# Editing an antibody Fv against a bacterial recombinase domain-containing protein

The starting design is an antibody Fv whose heavy chain (HC) meets the end of a target helix and the loop after it, while its light chain (LC) reaches further along that loop. The target is a bacterial recombinase domain-containing protein, possibly just one domain of it. Every structure and binding outcome here comes from a prediction, with nothing measured.

Target: MKLPYGYVLAGEEIIVHEGKADVVRSIFEYYLVGASLGKIVDMLFAKSIPSPTGNPKWTRAAVDKLLTNKKYIPIVGMKVYLDTQFEKGHRCNVDYDKAGHPRKSTRYQSSSIEME

Starting Fv: VH: QVQLQQSAAELARPGASVKMSCKASGYTFTNFAMHWVKQRPGQGLEWIGYINPDNGDTEYNQNFKDKTTLTADKSSSTAYMQLNSLTSEDSAVYYCARPGVEESKGYWGQGTLVTVSA VL: DIVLTQSPASLAVSLGQRATISCRASESLTDDDDNDLNWFQQTPGQPPKLLIYGASNLASGVPARFSGSGSGTDFSLNIHPMEEDDTAMYFCQQYFRYPITFGGGTKLEIK

The predicted pose of the binder on its target:
């Protein structure tokens, strides 16, 4: 059985691996405070946190895949999950040109923390 | 400025154990793993393993799993490596090293020489 | 374990000339456009010093005469122009898979 990172089998039950769940929570938190995918990879590498396949370094693709996976709602909560999807959409949203016409952006500037 | 200061050279007999230290300063200790590397005289470098001081997690090179124990003390910002059942093959310089990331480069301690002599 | 094979084992280069050191990995070190290979310099009695990270990125404070290239299984370190201070041992290191491994080293000296 292939389980998402952060989940393990305990007998016949799927349960949360607490240490990996903390990593998952950290990844969502870093993203929501404005870190890029590359910055998140760097932060994980600094602590030598192994990738889901046990490698020294996570890929940007693996971090991105984790951030979009609905199976992490039990770990981070619905609000954090939905805020993350909104933020991801915002970073990749269609830009308007100076004349107001929609234009798909293929480049995201550095992320920033938005204040209320 | 980041500094890794290692403990003094050790002279030990076969079968003994030694415990060396690596004191970190100039950065947040729990934000980086501490790696350990062995270098025998005139030879290459051999990775021993790491400890994540934030949570105590370790990873060992299989060649060192029964030889070494890695620990860390958050309150003193110090990582430790213990070598057990010493033989002449353990005579080497041992380095602690902090990994580098894009904006923060890797750092190495000055090394601790261990000499195992009958 | 990923084996890193360096060549040559020893190299003598005249001042001002180009030195080239090769590192060959037993498996590809490339994933997601990253090359998980570092180059280190070590002078006698000193710890290793990072020169190049990610195969081609110059570490902070390292002179521009050092450069790295390659991908997959084949990587090179270049030094041009060769200077007296460059006499040292040079090691490649992979961090693609545990255990982390190093090349056997190349001794570089002035001809």
């Amino acid at each position: 059985m292939k389980l998402p990172y952060g989940y393990v089998l305990a007998g016949e039950e799927i349960i949360v691996h607490e240490g990996k769940a903390d990593v998952v929570r950290s990844i969502f938190e870093y993203y929501l405070v404005g870190a890029s995918l590359g910055k998140i990879v760097d932060m994980l590498f600094a602590k030598s946190i192994p990738s889901p396949t046990g490698n020294p370094k996570w890929t940007r693709a693996a971090v991105d895949k984790l951030l979009t996976n609905k199976k992490y709602i039990p770990i981070v909560g619905m609000k954090v999950y939905l805020d993350t999807q909104f933020e991801k959409g915002h970073r990749c949203n269609v830009d308007y040109d100076k004349a107001g016409h929609p234009r798909k952006s293929t480049r995201y500037q550095s992320s920033s923390i938005e204040m209320e | 400025q980041v500094q890794l200061q290692q403990s003094a050279a050790e002279l030990a007999r076969p079968g003994a154990s030694v415990k060396m230290s690596c004191k970190a300063s100039g950065y947040t200790f729990t934000n980086f793993a501490m790696h350990w590397v062995k270098q025998r005289p005139g030879q290459g470098l051999e990775w021993i393993g790491y400890i994540n001081p934030d949570n105590g997690d370790t990873e060992y090179n299989q060649n060192f799993k029964d030889k070494t124990t890695l620990t860390a003390d958050k309150s003193s910002s110090t990582a430790y490596m213990q070598l057990n059942s010493l033989t002449s093959e353990d005579s080497a310089v041992y380095y602690c090293a902090r990994p580098g990331v894009e904006e923060s480069k890797g750092y190495w301690g000055q090394g601790t020489l261990v000499t195992v002599s009958a | 374990d990923i084996v890193l094979t360096q060549s040559p084992a020893s190299l003598a280069v005249s001042l001002g000339q180009r030195a080239t050191i090769s590192c060959r990995a037993s498996e590809s070190l490339t994933d997601d456009d990253d090359n998980d290979l570092n180059w280190f310099q070590q002078t006698p009695g000193q710890p290793p010093k990072l020169l190049i990270y990610g195969a081609s990125n110059l570490a902070s404070g390292v002179p521009a005469r050092f450069s790295g290239s390659g991908s997959g299984t084949d990587f090179s370190l270049n030094i041009h122009p060769m200077e007296e201070d460059d006499t040292a041992m040079y090691f490649c290191q992979q961090y693609f898979r545990y255990p982390i491994t190093f090349g056997g080293g190349t001794k570089l000296e002035i001809k």

Numbering is sequential along each chain, and residues without an HC or LC label are the target's. HC Phe32, Ala33, Pro99 and Val101 surround Ala46, HC His35 and Tyr50 hydrogen-bond to Ser48, and HC Asp54 forms a salt bridge with Lys47. LC Tyr95 rests against Phe45 and LC Tyr98 against Pro56, while the acidic CDR-L1 faces Lys57, Thr59 and Arg60. Each design is built on the incumbent, the best so far, and compared with it.

## The Ala46 to Ser48 stretch and the loop beyond

The first design changes HC tyrosine 50 to aspartate, and predicted binding is greatly impaired. The CDR-H2 tyrosine lies against Ser48 and hydrogen-bonds to its backbone. Aspartate also bonds to Ser48 but loses the packing, probably for want of a ring. The pose shifts, and a new salt bridge to Lys39 does not make up for losing the HC His35 bond and HC Asp54 salt bridge.

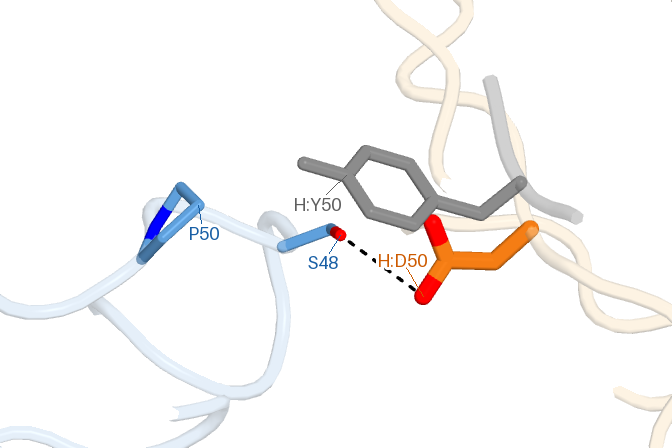
HC tyrosine 50 to aspartate near Ser48 and Pro50, with the old side chain gray, the new one orange and target residues blue. Only one of the repeated predictions is pictured each time, with dashes for its possible hydrogen bonds; the text follows the consensus of the predictions, so the two can differ.

With HC serine 104 to glycine, LC aspartate 36 to tyrosine and LC phenylalanine 96 to leucine, the modelled hold is far looser. The serine has no steady contact, the aspartate only grazes Lys57, and the phenylalanine brushes Asn55 and Pro56. The variant cannot be placed reliably, which these light contacts do not explain.

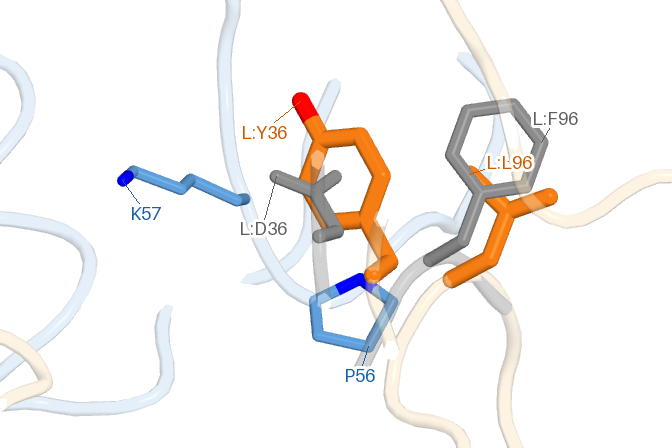
LC aspartate 36 to tyrosine and phenylalanine 96 to leucine, with Pro56 and Lys57.

Swapping HC alanine 33 to glutamate sharply weakens predicted binding. This CDR-H1 alanine makes a backbone-to-backbone hydrogen bond with Ala46 and nestles against Lys47 and Ser48. No trustworthy pose emerges with glutamate, which suggests too little room for a long, charged side chain.

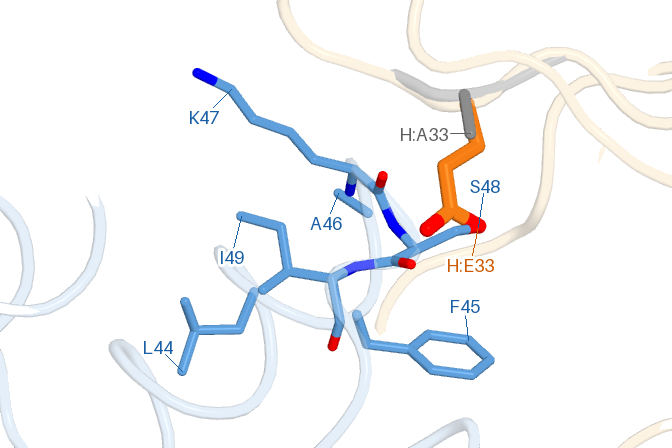
HC alanine 33 to glutamate, laid onto the earlier pose beside Leu44 through Ile49.

Next come HC aspartate 54 to alanine, LC aspartate 34 to serine and LC tyrosine 98 to arginine, and a large predicted loss follows. Together they remove the carboxylates paired with Lys47, Lys57 and Arg60 and the ring against Pro56. The pose becomes uncertain. Poorer charge matching is plausible, though no single edit can be blamed.

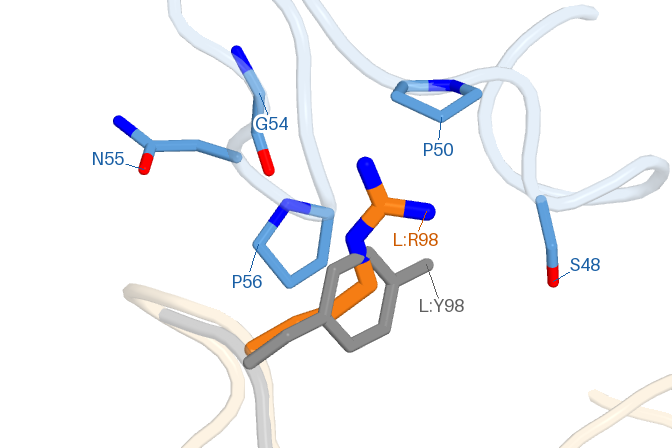
LC tyrosine 98 to arginine, laid onto the earlier pose near Ser48, Asn55 and Pro56.

Against the incumbent, HC alanine 33 to serine gives a firmer computed hold. In a shifted pose, serine keeps the backbone bond to Ala46 and the contact with Lys47, and adds hydrogen bonds to the Ala46 backbone and to Ser48. Its hydroxyl seems small enough to fit while satisfying nearby polar groups. This design becomes the incumbent.

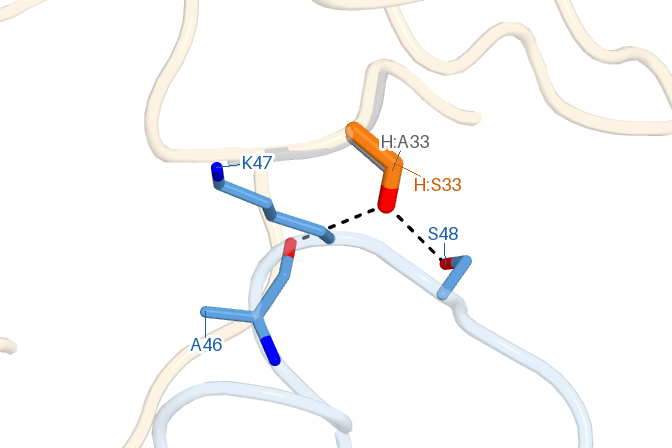
HC alanine 33 to serine beside Ala46, Lys47 and Ser48, with the old binder laid onto the new pose.

## CDR-H3, CDR-H2 and the light-chain loops

Putting in HC glycine 106 to leucine badly impairs predicted binding. Neither residue touches the target steadily, but the pose moves: HC Val101 leaves Asp42 and Ala46, and it joins HC Phe32 and Arg98 in contacting Glu116. Glycine allows backbone angles that leucine resists, so CDR-H3 may need it for its shape.

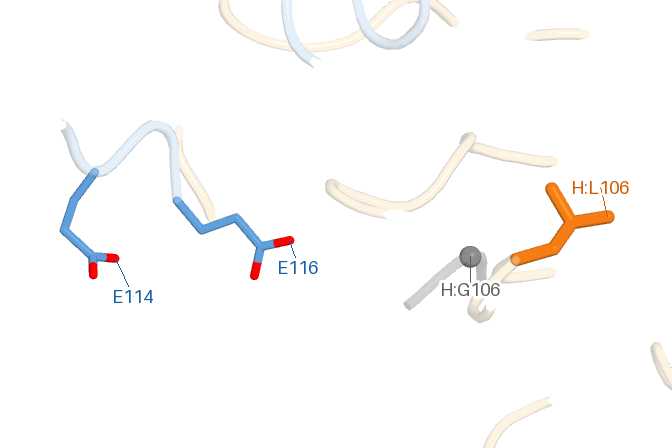
HC glycine 106 to leucine, with Glu114 and Glu116.

The binder now takes HC tyrosine 50 to phenylalanine, LC aspartate 36 to asparagine and LC asparagine 38 to phenylalanine, and predicted binding improves. HC Phe50 stays against Ser48 without the hydroxyl's hydrogen bond. LC position 36 still only skims Lys57, and LC position 38 still has no steady contact.

As the pose shifts, LC Asp33 settles against Thr59 and Arg60 and bonds to the Arg60 backbone, while LC Asp32 leaves Thr59 and LC Asp34 loses its Arg60 salt bridge. That rearrangement may be the benefit, but the credit cannot be divided. All three edits join HC Ser33 in the new incumbent.

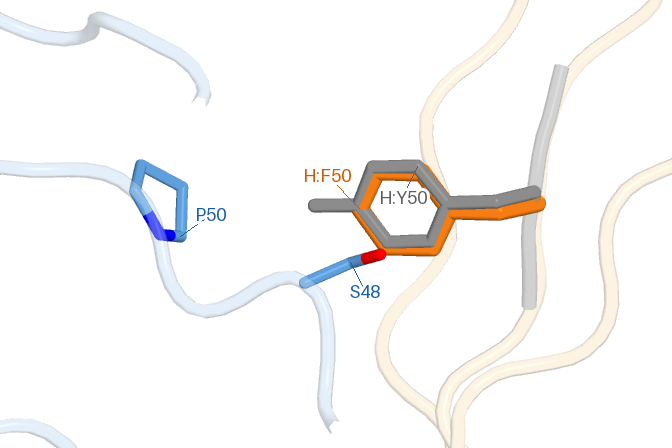
HC tyrosine 50 to phenylalanine, with Ser48 and Pro50.

With HC serine 33 to aspartate, HC phenylalanine 50 to tyrosine and LC tyrosine 53 to histidine, the expected grip is much looser. No dependable pose is found. LC Tyr53 is a framework residue without steady contact, and tyrosine has fitted at HC position 50 before. That makes a charge replacing the serine's hydroxyl the likeliest cause, though it is not isolated.

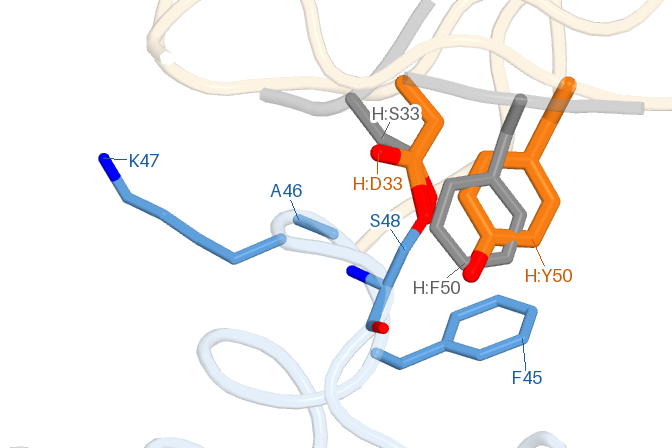
HC serine 33 to aspartate and phenylalanine 50 to tyrosine, beside Phe45 through Ser48.

Introducing LC tyrosine 95 to arginine cuts predicted binding heavily. Arginine still reaches Phe45 from CDR-L3, but the pose shifts. LC Asp34 regains Arg60, while HC Ser33 loses Lys47, HC Val101 loses Ala46 and LC Asp33 loses Thr59. A flexible cation is presumably a poorer partner for Phe45 than a ring, especially with Lys57 nearby.

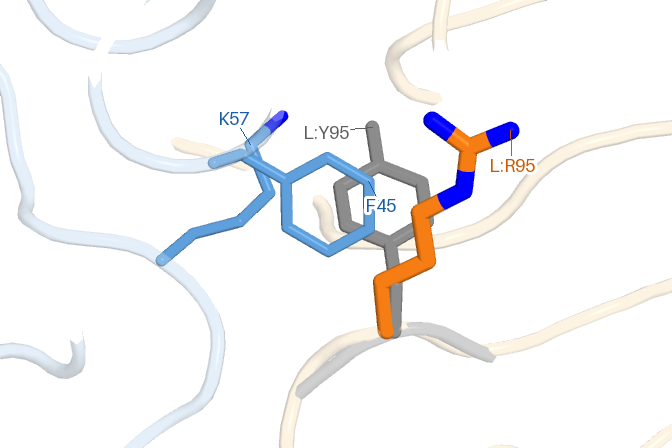
LC tyrosine 95 to arginine near Phe45 and Lys57, with the old binder laid onto the new pose.

## CDR-H1 and the Pro56 contact

The next edits are HC asparagine 31 to leucine, HC phenylalanine 32 to leucine and LC tyrosine 98 to aspartate, and the computed result is a severe impairment. The asparagine only brushes Ala46 and Lys47, but the two rings cover Ala46 and Pro56. Losing both could explain why the variant has no reliable placement.

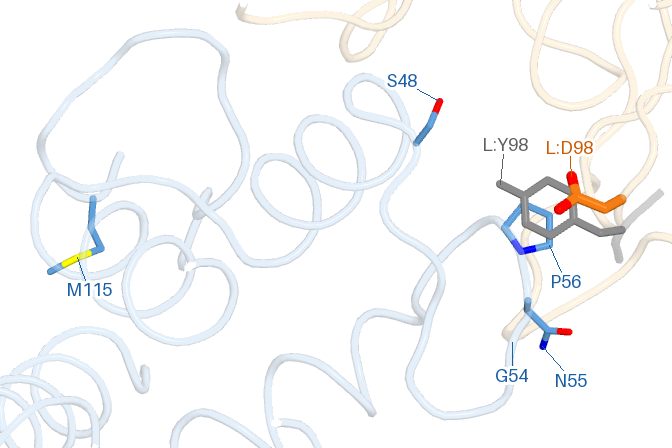
LC tyrosine 98 to aspartate, near Ser48, Asn55 and Pro56.

HC serine 33 to tyrosine leaves the predicted hold far weaker than the incumbent's. The serine's bonds to Ala46 and Ser48 give way to an unresolved pose. Tyrosine has a hydroxyl too, but on a ring that is probably too bulky here.

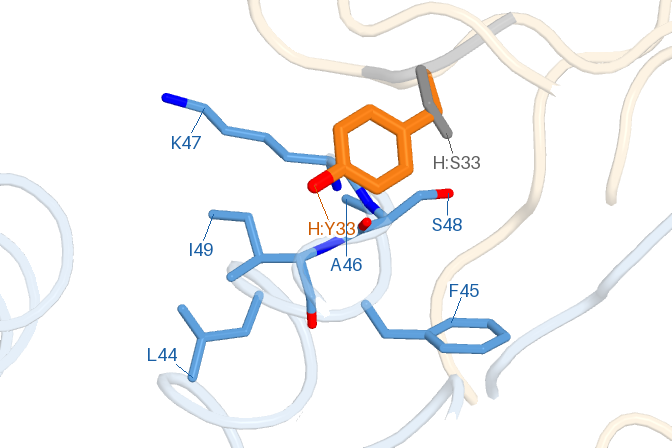
HC serine 33 to tyrosine, laid onto the earlier pose beside Leu44 through Ile49.

Combining HC asparagine 31 to aspartate, HC phenylalanine 50 to tyrosine and LC tyrosine 98 to proline greatly reduces modelled binding. Locally little changes: HC Asp31 still grazes Ala46 and Lys47, HC Tyr50 restores the Ser48 backbone bond, and LC Pro98 touches Pro56. However, the pose shifts, HC Asn52 loses its bond to the Lys47 backbone, and LC Asp33 loses Thr59 and the Arg60 backbone. Which edit drives this is unclear.

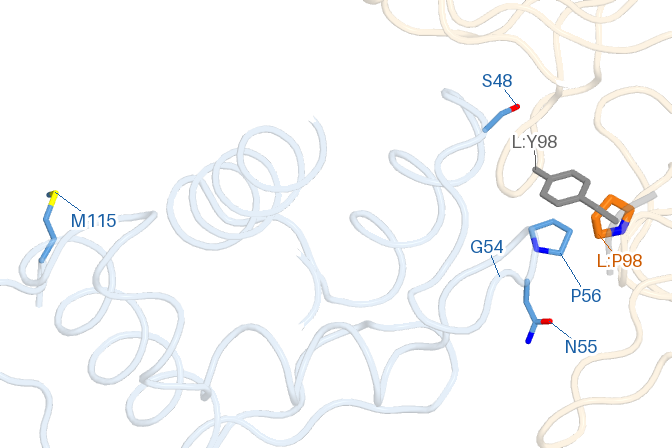
LC tyrosine 98 to proline, near Ser48, Asn55 and Pro56.

## CDR-L1 and the residues around Ser48

Changing LC asparagine 36 to serine brings a predicted drop in binding. The faint Lys57 contact disappears and the pose shifts. LC Asp34 regains Arg60 and LC Tyr95 meets Lys57, but LC Asp33 loses its packing with Thr59 and Arg60 and its backbone bond. The asparagine may therefore help position CDR-L1.

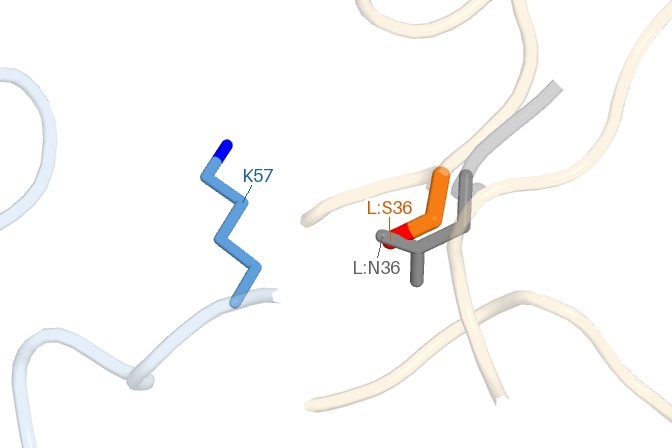
LC asparagine 36 to serine, with Lys57.

After HC phenylalanine 50 to methionine, the modelled grip is far looser. Methionine still lies against Ser48, yet the pose moves, and LC Asp33 loses the same contacts while LC Asp34 regains Arg60. Hydrophobicity alone seems insufficient, and a rigid ring may set how the whole Fv sits.

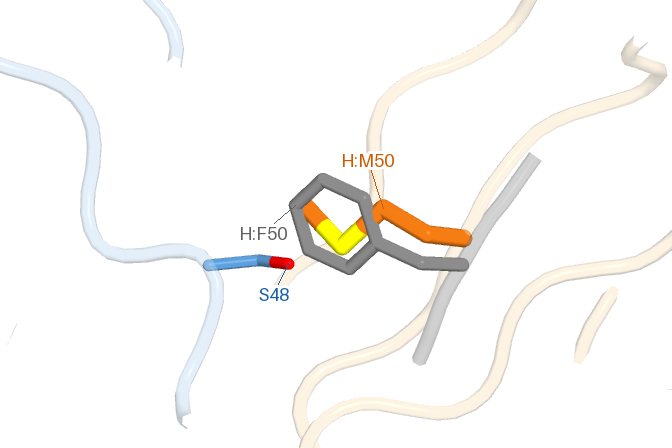
HC phenylalanine 50 to methionine, with Ser48.

Swapped into the incumbent, HC serine 33 to methionine strongly impairs predicted binding. It removes the hydroxyl from beside Ala46 and Ser48, and no credible pose results. Since alanine fits without a hydroxyl, size is the likelier problem.

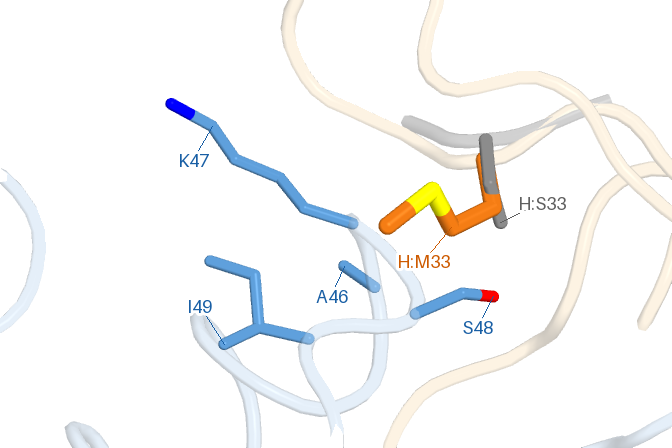
HC serine 33 to methionine, laid onto the earlier pose beside Ala46 through Ile49.

The binder is changed by LC aspartate 33 to histidine, and computed binding declines. Aspartate touches Thr59 and holds Arg60 through packing, a backbone hydrogen bond and a salt bridge. Histidine makes no steady contact, probably because it lacks the negative charge, and an added contact between HC Ser33 and Ser48 does not compensate.

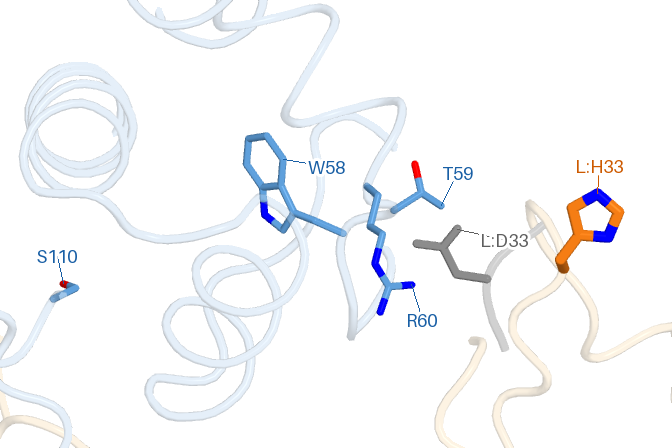
LC aspartate 33 to histidine, with Trp58, Thr59, Arg60 and Ser110.

## The whole interface

The best design carries HC alanine 33 to serine, HC tyrosine 50 to phenylalanine, LC aspartate 36 to asparagine and LC asparagine 38 to phenylalanine. Its interface is modelled with confidence, and it is predicted to bind far better than the start.

Final Fv: VH: QVQLQQSAAELARPGASVKMSCKASGYTFTNFSMHWVKQRPGQGLEWIGFINPDNGDTEYNQNFKDKTTLTADKSSSTAYMQLNSLTSEDSAVYYCARPGVEESKGYWGQGTLVTVSA VL: DIVLTQSPASLAVSLGQRATISCRASESLTDDDDNNLFWFQQTPGQPPKLLIYGASNLASGVPARFSGSGSGTDFSLNIHPMEEDDTAMYFCQQYFRYPITFGGGTKLEIK

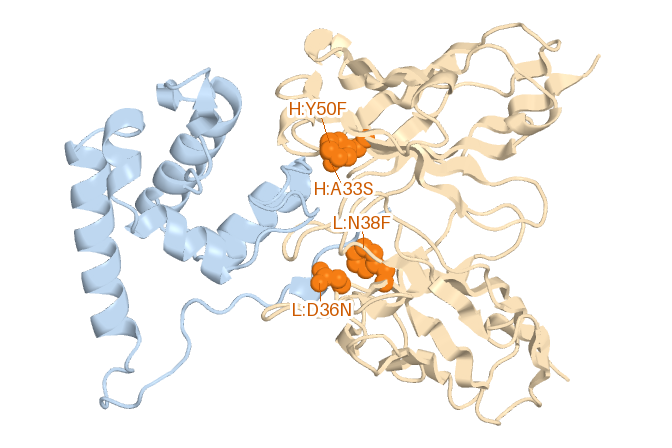
The final complex, with the target pale blue, the binder pale orange and side chains that differ from the start as orange spheres.

The predictions favor a close fit around Ala46, Lys47 and Ser48, with a small hydrogen-bonding serine at HC position 33 and an aromatic ring at HC position 50. They also favor a tyrosine at LC position 95 against Phe45 and an aspartate at LC position 33 for Arg60. Away from the main contacts, HC Gly106 and LC Asn36 appear to support loop shape.

The evidence is weaker for HC Phe32 on Ala46, LC Tyr98 on Pro56, and the HC Asp54 and LC Asp34 salt bridges to Lys47 and Lys57, because these are only edited in combination. The predictions argue against bulky or acidic residues at HC position 33, giving up the rings that face Ser48 and Phe45, and stripping acids from opposite the target's basic residues.